# Nanobody substitutions against a bacterial DUF2147 protein

The target is a bacterial DUF2147 domain-containing protein: MKKYLVLANFVFFMTQLLSAQSKDAIAGKWENPTKEGRLEIYERDNKFYGKLYWLKNMNDKNGNPKLDEGNPDPTLRNRHILGLEILRKFSYAGENVWDDGEIYDPKSGKIYKCKMTLKDSNTLQIRGYIGFSFLGRTEIWKRVNDAL

The starting binder is a nanobody (VHH): EVQLVESGGGLVQAGDSLRLSCTASGRIFSDYYMAWFRQAPGKEREFVSVIKLSDGSADYADSVRGRFSISADSAKNTVYLQMNSLKPEDTAVYYCAVIVLRRSLSGLGLSEKIHWGQGTQVTVSS

Structure prediction before any mutation:
């Protein structure tokens, strides 16, 4: 009797650890396939977000910081592109999927629906789409480690 | 450069069938999508159907699913929309589109280019 109770508590505890690690596994720093930008993914208010924390080319041709000039809201056009939260409002859907989110493209000023799938601890599949998932495009992003 | 010409529109009665055609001039690659949209008077243009040219897979708006069928003939650079069991609410100008999806130039998102046809009128009387 007692040994089964101890084993049951251990299994329950390990299940809770796996569940928490599963939803938080997407957190961290990621680099796009062309190595032109890096995103930091984090949780806020039970949703997942990503900010553009590094750009290969953060300045325009005149040496000024790139601005969010394509934004449809004219009051936001003077924002720096570096530091923008471009991944927004993803919900963890289980089985390494974060769904129902958005990706903002600062160059076009457009917002696309987006789904993310963690293929392994260092490989993130990001699918942006127009309307429904049939009309979309998939990219593979790689985890980065700033500690070298 | 892609140019699209729709045909096959007309006036029909509720319950009738109609087949729209869209022929593309210019280069069409297998990774393109071809689609139909429609615009009723006083309304925004809305999605109807889409086909992926590489494998022929298709999708539909809920309002037409089961009644409309999209197909492509790659040898003729032509996409078709078979419209069955037509209803007065299907009355609209129907537009063919070619949709090209690319990685955004910034590398952080999706870029789309849509080539539109001139449209063909479909009118369904009750």
């Amino acid at each position: 009797m007692k040994k089964y109770l101890v084993l049951a508590n251990f299994v329950f505890f390990m299940t809770q650890l796996l569940s928490a690690q599963s939803k938080d596994a997407i957190a961290g720093k990621w680099e796009n396939p062309t190595k032109e930008g890096r995103l930091e993914i984090y949780e806020r208010d039970n949703k997942f977000y990503g900010k553009l924390y590094w750009l290969k080319n953060m300045n325009d041709k005149n040496g000024n910081p790139k601005l969010d000039e394509g934004n449809p809201d004219p009051t936001l056009r003077n924002r720096h592109i570096l530091g923008l939260e471009i991944l927004r409002k993803f919900s963890y859907a289980g089985e390494n999927v974060w769904d129902d989110g958005e990706i903002y493209d600062p160059k076009s000023g457009k917002i696309y629906k987006c789904k993310m799938t963690l293929k392994d601890s260092n490989t993130l599949q990001i699918r942006g789409y127009i309307g429904f998932s049939f009309l979309g495009r998939t990219e593979i992003w790689k985890r980065v480690n700033d500690a070298l | 450069e892609v140019q699209l010409v729709e045909s096959g529109g007309g006036l029909v009665q509720a319950g009738d069938s109609l087949r729209l055609s869209c022929t593309a001039s210019g280069r069409i690659f297998s990774d393109y999508y071809m689609a139909w949209f429609r615009q009723a008077p006083g309304k925004e243009r809305e999605f109807v159907s889409v086909i992926k040219l590489s494998d022929g897979s298709a999708d539909y708006a809920d309002s037409v699913r089961g009644r409309f069928s999209i197909s492509a003939d790659s040898a003729k650079n032509t996409v078709y929309l078979q419209m069955n069991s037509l209803k007065p609410e299907d009355t609209a100008v129907y537009y063919c589109a070619v949709i090209v999806l690319r990685r955004s130039l910034s590398g952080l998102g999706l870029s789309e280019k849509i080539h539109w046809g001139q449209g063909t009128q479909v009118t369904v009387s009750s």

Residues are numbered sequentially along each chain, not by an antibody scheme. All structures and outcomes here are computed, and none is measured.

The site spans several target strands and their loops. Target loop residues F132, F134 and L135 form a hydrophobic patch that meets the binder's CDR1, CDR2, framework F47 and the start of CDR3. The rest of CDR3 reaches across target strand residues such as Y112, G128, R137 and W141. Each variant is built on the running best and compared with it.

## R103H and S104L

With R103H and S104L in CDR3, the nanobody is predicted to bind more weakly. Binder R103 forms a salt bridge with target E139, and binder S104 hydrogen-bonds to target D105. Histidine is shorter and mostly neutral, and leucine has no hydroxyl, so both interactions may suffer, though the variant cannot be placed reliably. The starting design stays.

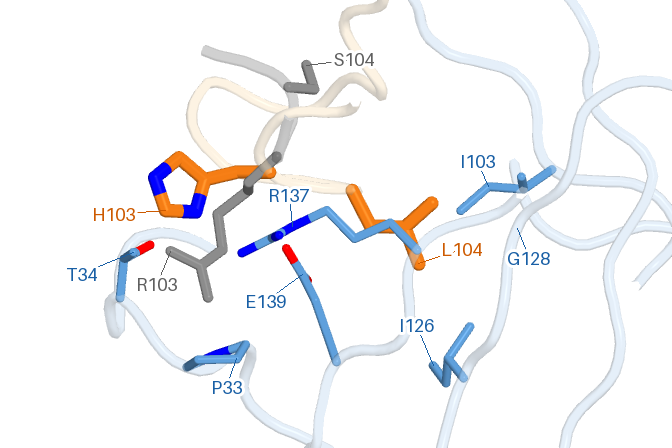
R103H and S104L near target T34, R137 and E139, with old side chains gray, new ones orange and target residues blue. Dashes in these pictures mark polar contacts in a single prediction; the description keeps to bonds found in a majority of the models.

## R102D

R102D, in CDR3, is predicted to impair binding. Binder R102 only grazes target R137, and an acid might seem the better neighbour for that positive charge. Yet no dependable complex emerges, and the contacts do not explain the loss. R102 is retained.

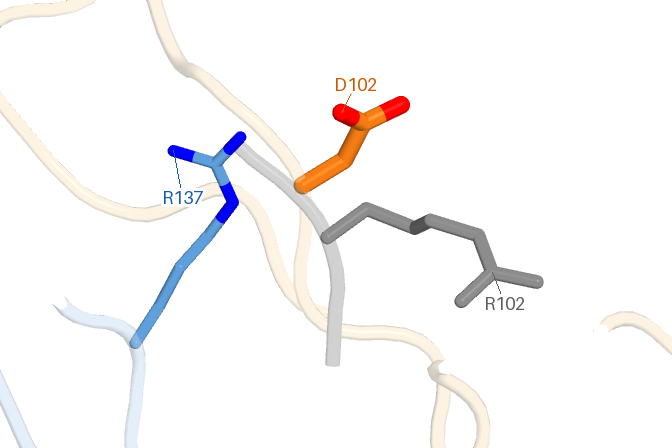
R102D beside target R137.

## R103F and S106D

Together, the CDR3 substitutions R103F and S106D are predicted to boost binding. Binder R103 pairs with target E139 but sits near the like charge of target R137. Phenylalanine gives up that salt bridge and lies against target I103, I126, R137, T138 and E139. Binder position 106 trades a hydrogen bond to target D105 for a salt bridge with target K66, although it also nears the acidic target E36.

Binder D31 also gains a salt bridge with target R137. Broader packing and new charge pairs may outweigh the losses, but neither substitution can be credited alone. Both enter the running best.

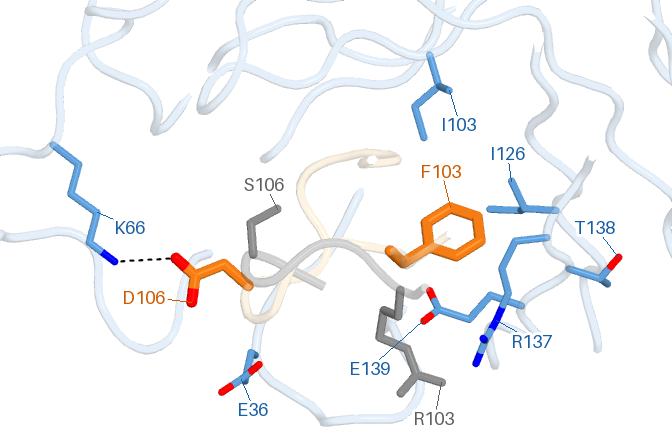
R103F and S106D with target E36, K66, I103, I126, R137, T138 and E139.

## S57N

Predicted binding is essentially unchanged by S57N in CDR2. Serine and asparagine both rest against target F134, so the larger polar side chain seems to add nothing. The running best keeps S57.

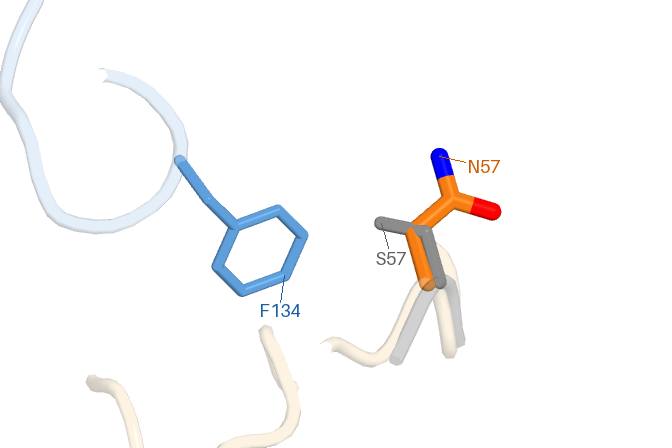
S57N next to target F134.

## D59T and L101Y

Combining D59T in CDR2 with L101Y in CDR3 is predicted to diminish binding sharply. Binder D59 lies against target F132 and F134, while binder L101 contacts target I130, L135 and G136 and forms a backbone hydrogen bond with target R137. Tyrosine may be too bulky here, but the variant's placement is uncertain and threonine could share the blame. Neither is kept.

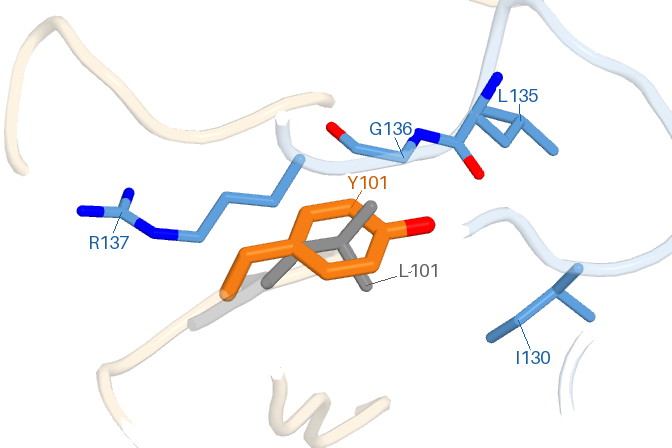
L101Y among target I130, L135, G136 and R137.

## F103I and L110Y

The variant carrying F103I and L110Y, both in CDR3, is predicted to bind far more weakly. Isoleucine removes the broad ring that reaches target I103 and I126. Tyrosine adds bulk where binder L110 fits against target Y112, G128 and Y129. Either could spoil the fit, and there is no trustworthy model to tell them apart. Both are dropped.

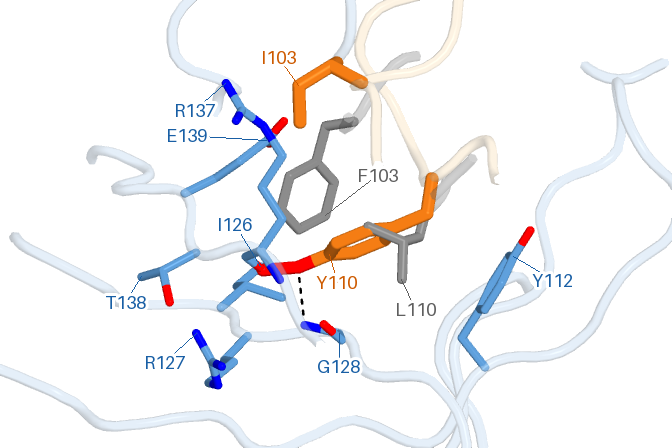
F103I and L110Y with target Y112, I126, G128, R137 and E139.

## L105P

L105P, in CDR3, is predicted to improve binding. The leucine merely brushes target E36, whereas the proline's backbone hydrogen-bonds to target N32 and T34. Binder D106 also gains a salt bridge with target K107 and loses its unfavourable proximity to target E36.

Proline restricts backbone rotation, so it plausibly holds CDR3 in a shape that suits these target loops. P105 joins the running best.

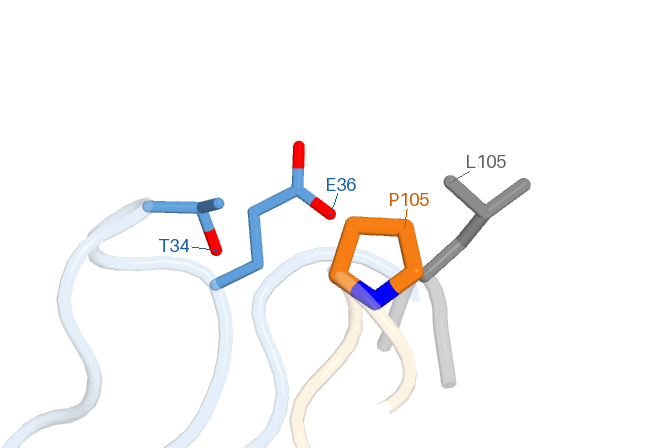
L105P near target T34 and E36.

## L101V

With L101V in CDR3, predicted binding stays about level. Valine loses the leucine's contact with target L135 but keeps those with target I130, G136 and R137, including the backbone hydrogen bond. A smaller aliphatic residue appears adequate, and the running best remains as it is.

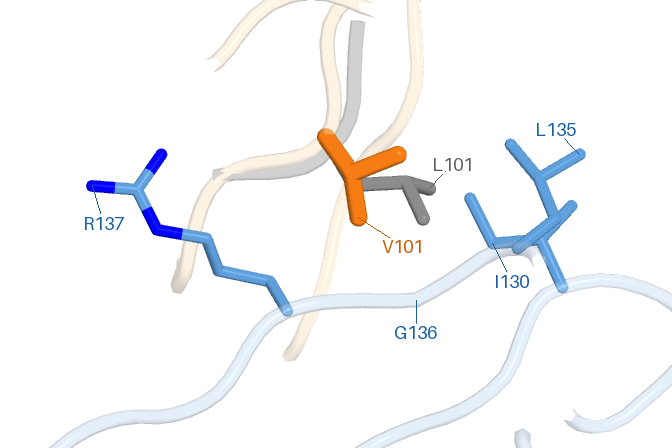
L101V with target I130, L135, G136 and R137.

## Y33Q and S57D

Predicted binding is weaker with Y33Q in CDR1 and S57D in CDR2. Binder Y33 lies against target F134 and L135 and hydrogen-bonds to the backbone of target F134 and G136. Glutamine preserves the interactions with L135 and G136 but loses hold of F134.

Binder D57 still touches target F134, now placing a charge beside a nonpolar ring. Either change could be costly, and neither is carried forward.

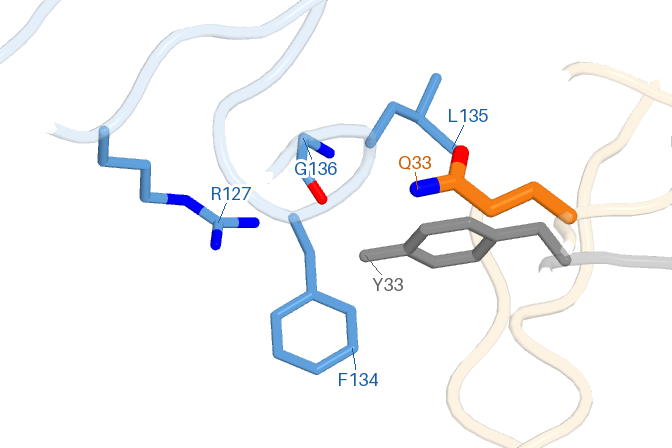
Y33Q with target R127, F134, L135 and G136.

## L101I and G107Q

L101I and G107Q in CDR3 give a nanobody that is predicted to bind more tightly. Isoleucine keeps all of the leucine's contacts. Binder G107 only skims the surface, while glutamine has the length to reach target I81.

The loop also resettles. Binder L108 gains target N32 and G37 but leaves target L55, binder P105 swaps its hydrogen bond to target T34 for packing, and binder D106 loses its salt bridge with target K107. Improved overall packing may explain the gain, though neither substitution is isolated. The pair becomes part of the running best.

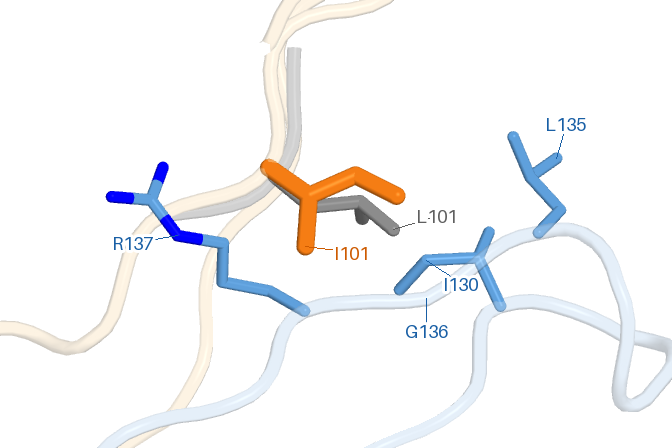
L101I against target I130, L135, G136 and R137.

## L110Q

On its own, L110Q in CDR3 is predicted to impair binding severely. Glutamine touches target Y112 and G128 just as leucine does, but brings a polar amide to an aromatic ring and a glycine. Binder F103 also loses contact with target I103 and I126. The likely lesson is that this spot needs a nonpolar side chain, which may also steady the neighbouring packing. L110 stays.

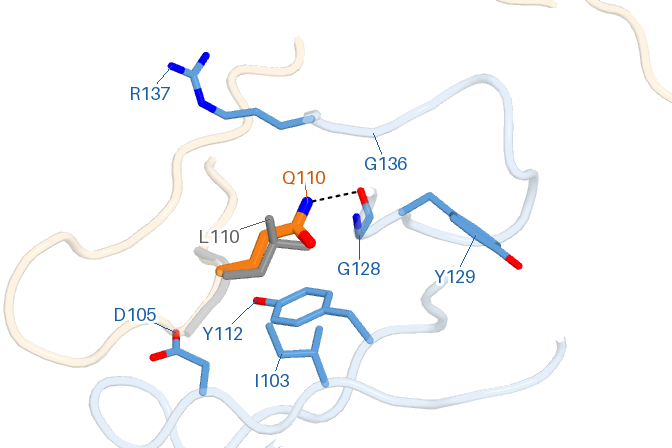
L110Q with surrounding target residues, including Y112, G128 and R137.

## I101F and L110Y

When I101F and L110Y are placed in CDR3, predicted binding is much weaker. Binder F101 keeps the isoleucine's neighbours but loses the backbone hydrogen bond to target R137. Binder Y110 adds hydrogen bonds involving target Y112, G128 and R137, while binder F103 loses target I126 and T138.

Extra hydrogen bonds therefore do not guarantee a gain. The larger rings may push CDR3 out of position, and both are discarded.

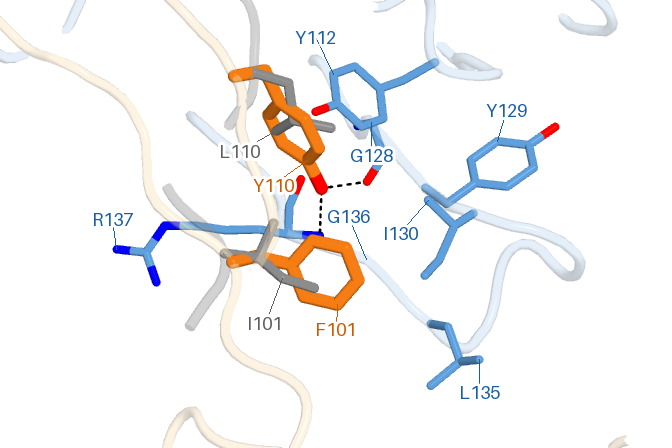
I101F and L110Y with target Y112, G128, I130, L135 and R137.

## P105A and D106S

P105A with D106S, in CDR3, is predicted to diminish binding greatly. Binder P105 touches target T34 and makes a backbone hydrogen bond with target N32, and binder D106 pairs with target K66. Alanine and serine leave only glancing contacts. Lost rigidity and lost charge pairing may both contribute, so P105 and D106 remain.

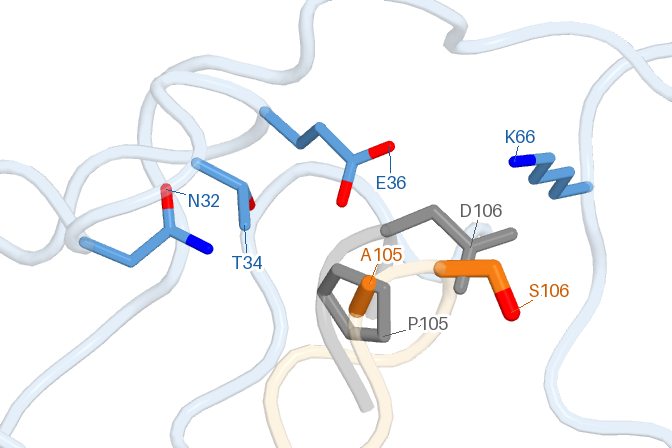
P105A and D106S near target N32, T34, E36 and K66.

## L108S and L110K

With the CDR3 substitutions L108S and L110K, the binder is predicted to bind much more weakly. Binder L108 nestles among target N32, G37, R38, L39, L52 and W141, a space serine would probably leave underfilled. Lysine brings a charge to the position facing target Y112 and G128. These explanations rest on the earlier structure, because the variant yields no credible binding mode. Both leucines are retained.

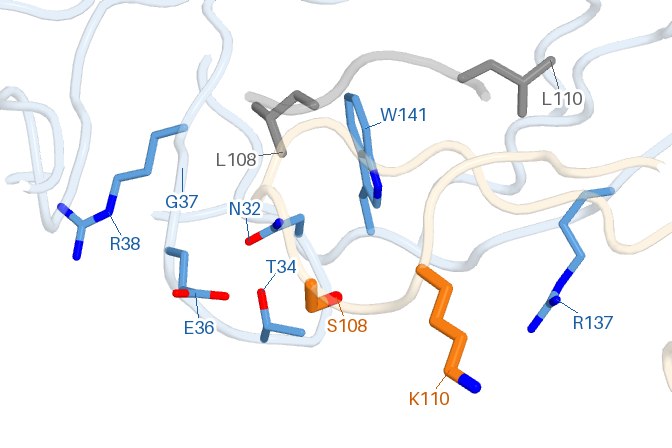
L108S and L110K laid onto the earlier design's pose, with target N32, G37, R38, R137 and W141.

## S57D and G109P

Pairing S57D in CDR2 with G109P in CDR3 is predicted to impair binding heavily. Binder position 57 still contacts target F134. Binder G109 lightly touches target I103, Y104 and D105, and proline presses more closely against the latter two.

However, binder P105 loses its hydrogen bond to target N32, and binder D106 moves near the like charge of target E36. Proline may forbid a backbone shape that glycine allows, although D57 could contribute too. Neither is adopted.

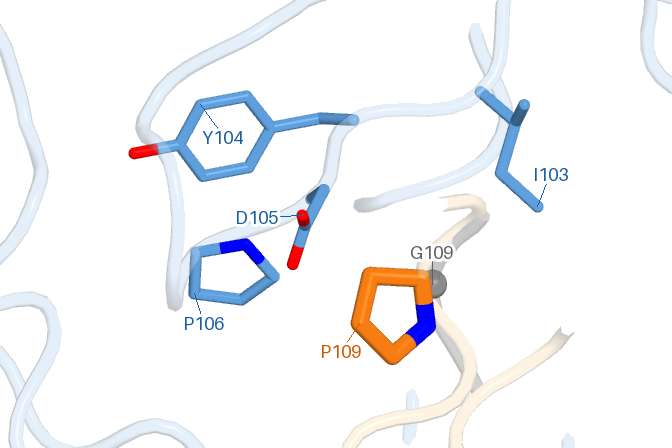
G109P beside target I103, Y104, D105 and P106.

## The final design

The best design overall carries L101I, R103F, L105P, S106D and G107Q, all in CDR3: EVQLVESGGGLVQAGDSLRLSCTASGRIFSDYYMAWFRQAPGKEREFVSVIKLSDGSADYADSVRGRFSISADSAKNTVYLQMNSLKPEDTAVYYCAVIVIRFSPDQLGLSEKIHWGQGTQVTVSS

It is predicted to bind far more tightly than the starting nanobody, and its modelled interface is moderately confident.

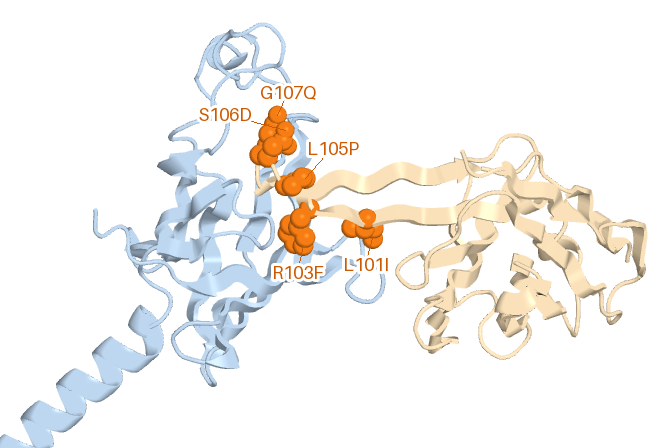
The final complex, with the target pale blue, the binder pale orange and side chains that differ from the start as orange spheres.

## What this target wants from a binder

The predictions favor nonpolar packing along CDR3. Binder position 101 suits an aliphatic residue against target I130 and G136, and position 103 a phenylalanine reaching target I103 and I126. Leucines fit at binder 108, beside target L52 and W141, and at binder 110, against target Y112 and G128. Binder Y33, with F47, V50 and D59, covers the target's F132, F134 and L135 patch.

They also favor proline at binder 105, acids at binder 31 and 106 facing target R137 and K66, and glutamine at binder 107 reaching target I81. Support is most direct for P105 and L110, where single substitutions isolate the effect.

The changes to avoid on these predictions are a polar replacement for binder L110 and an acid at binder 102. Aromatic rings at binder 101 or 110, serine at 108, proline at 109, aspartate at 57 and the loss of Y33 also look unfavourable, though each appears only alongside another substitution.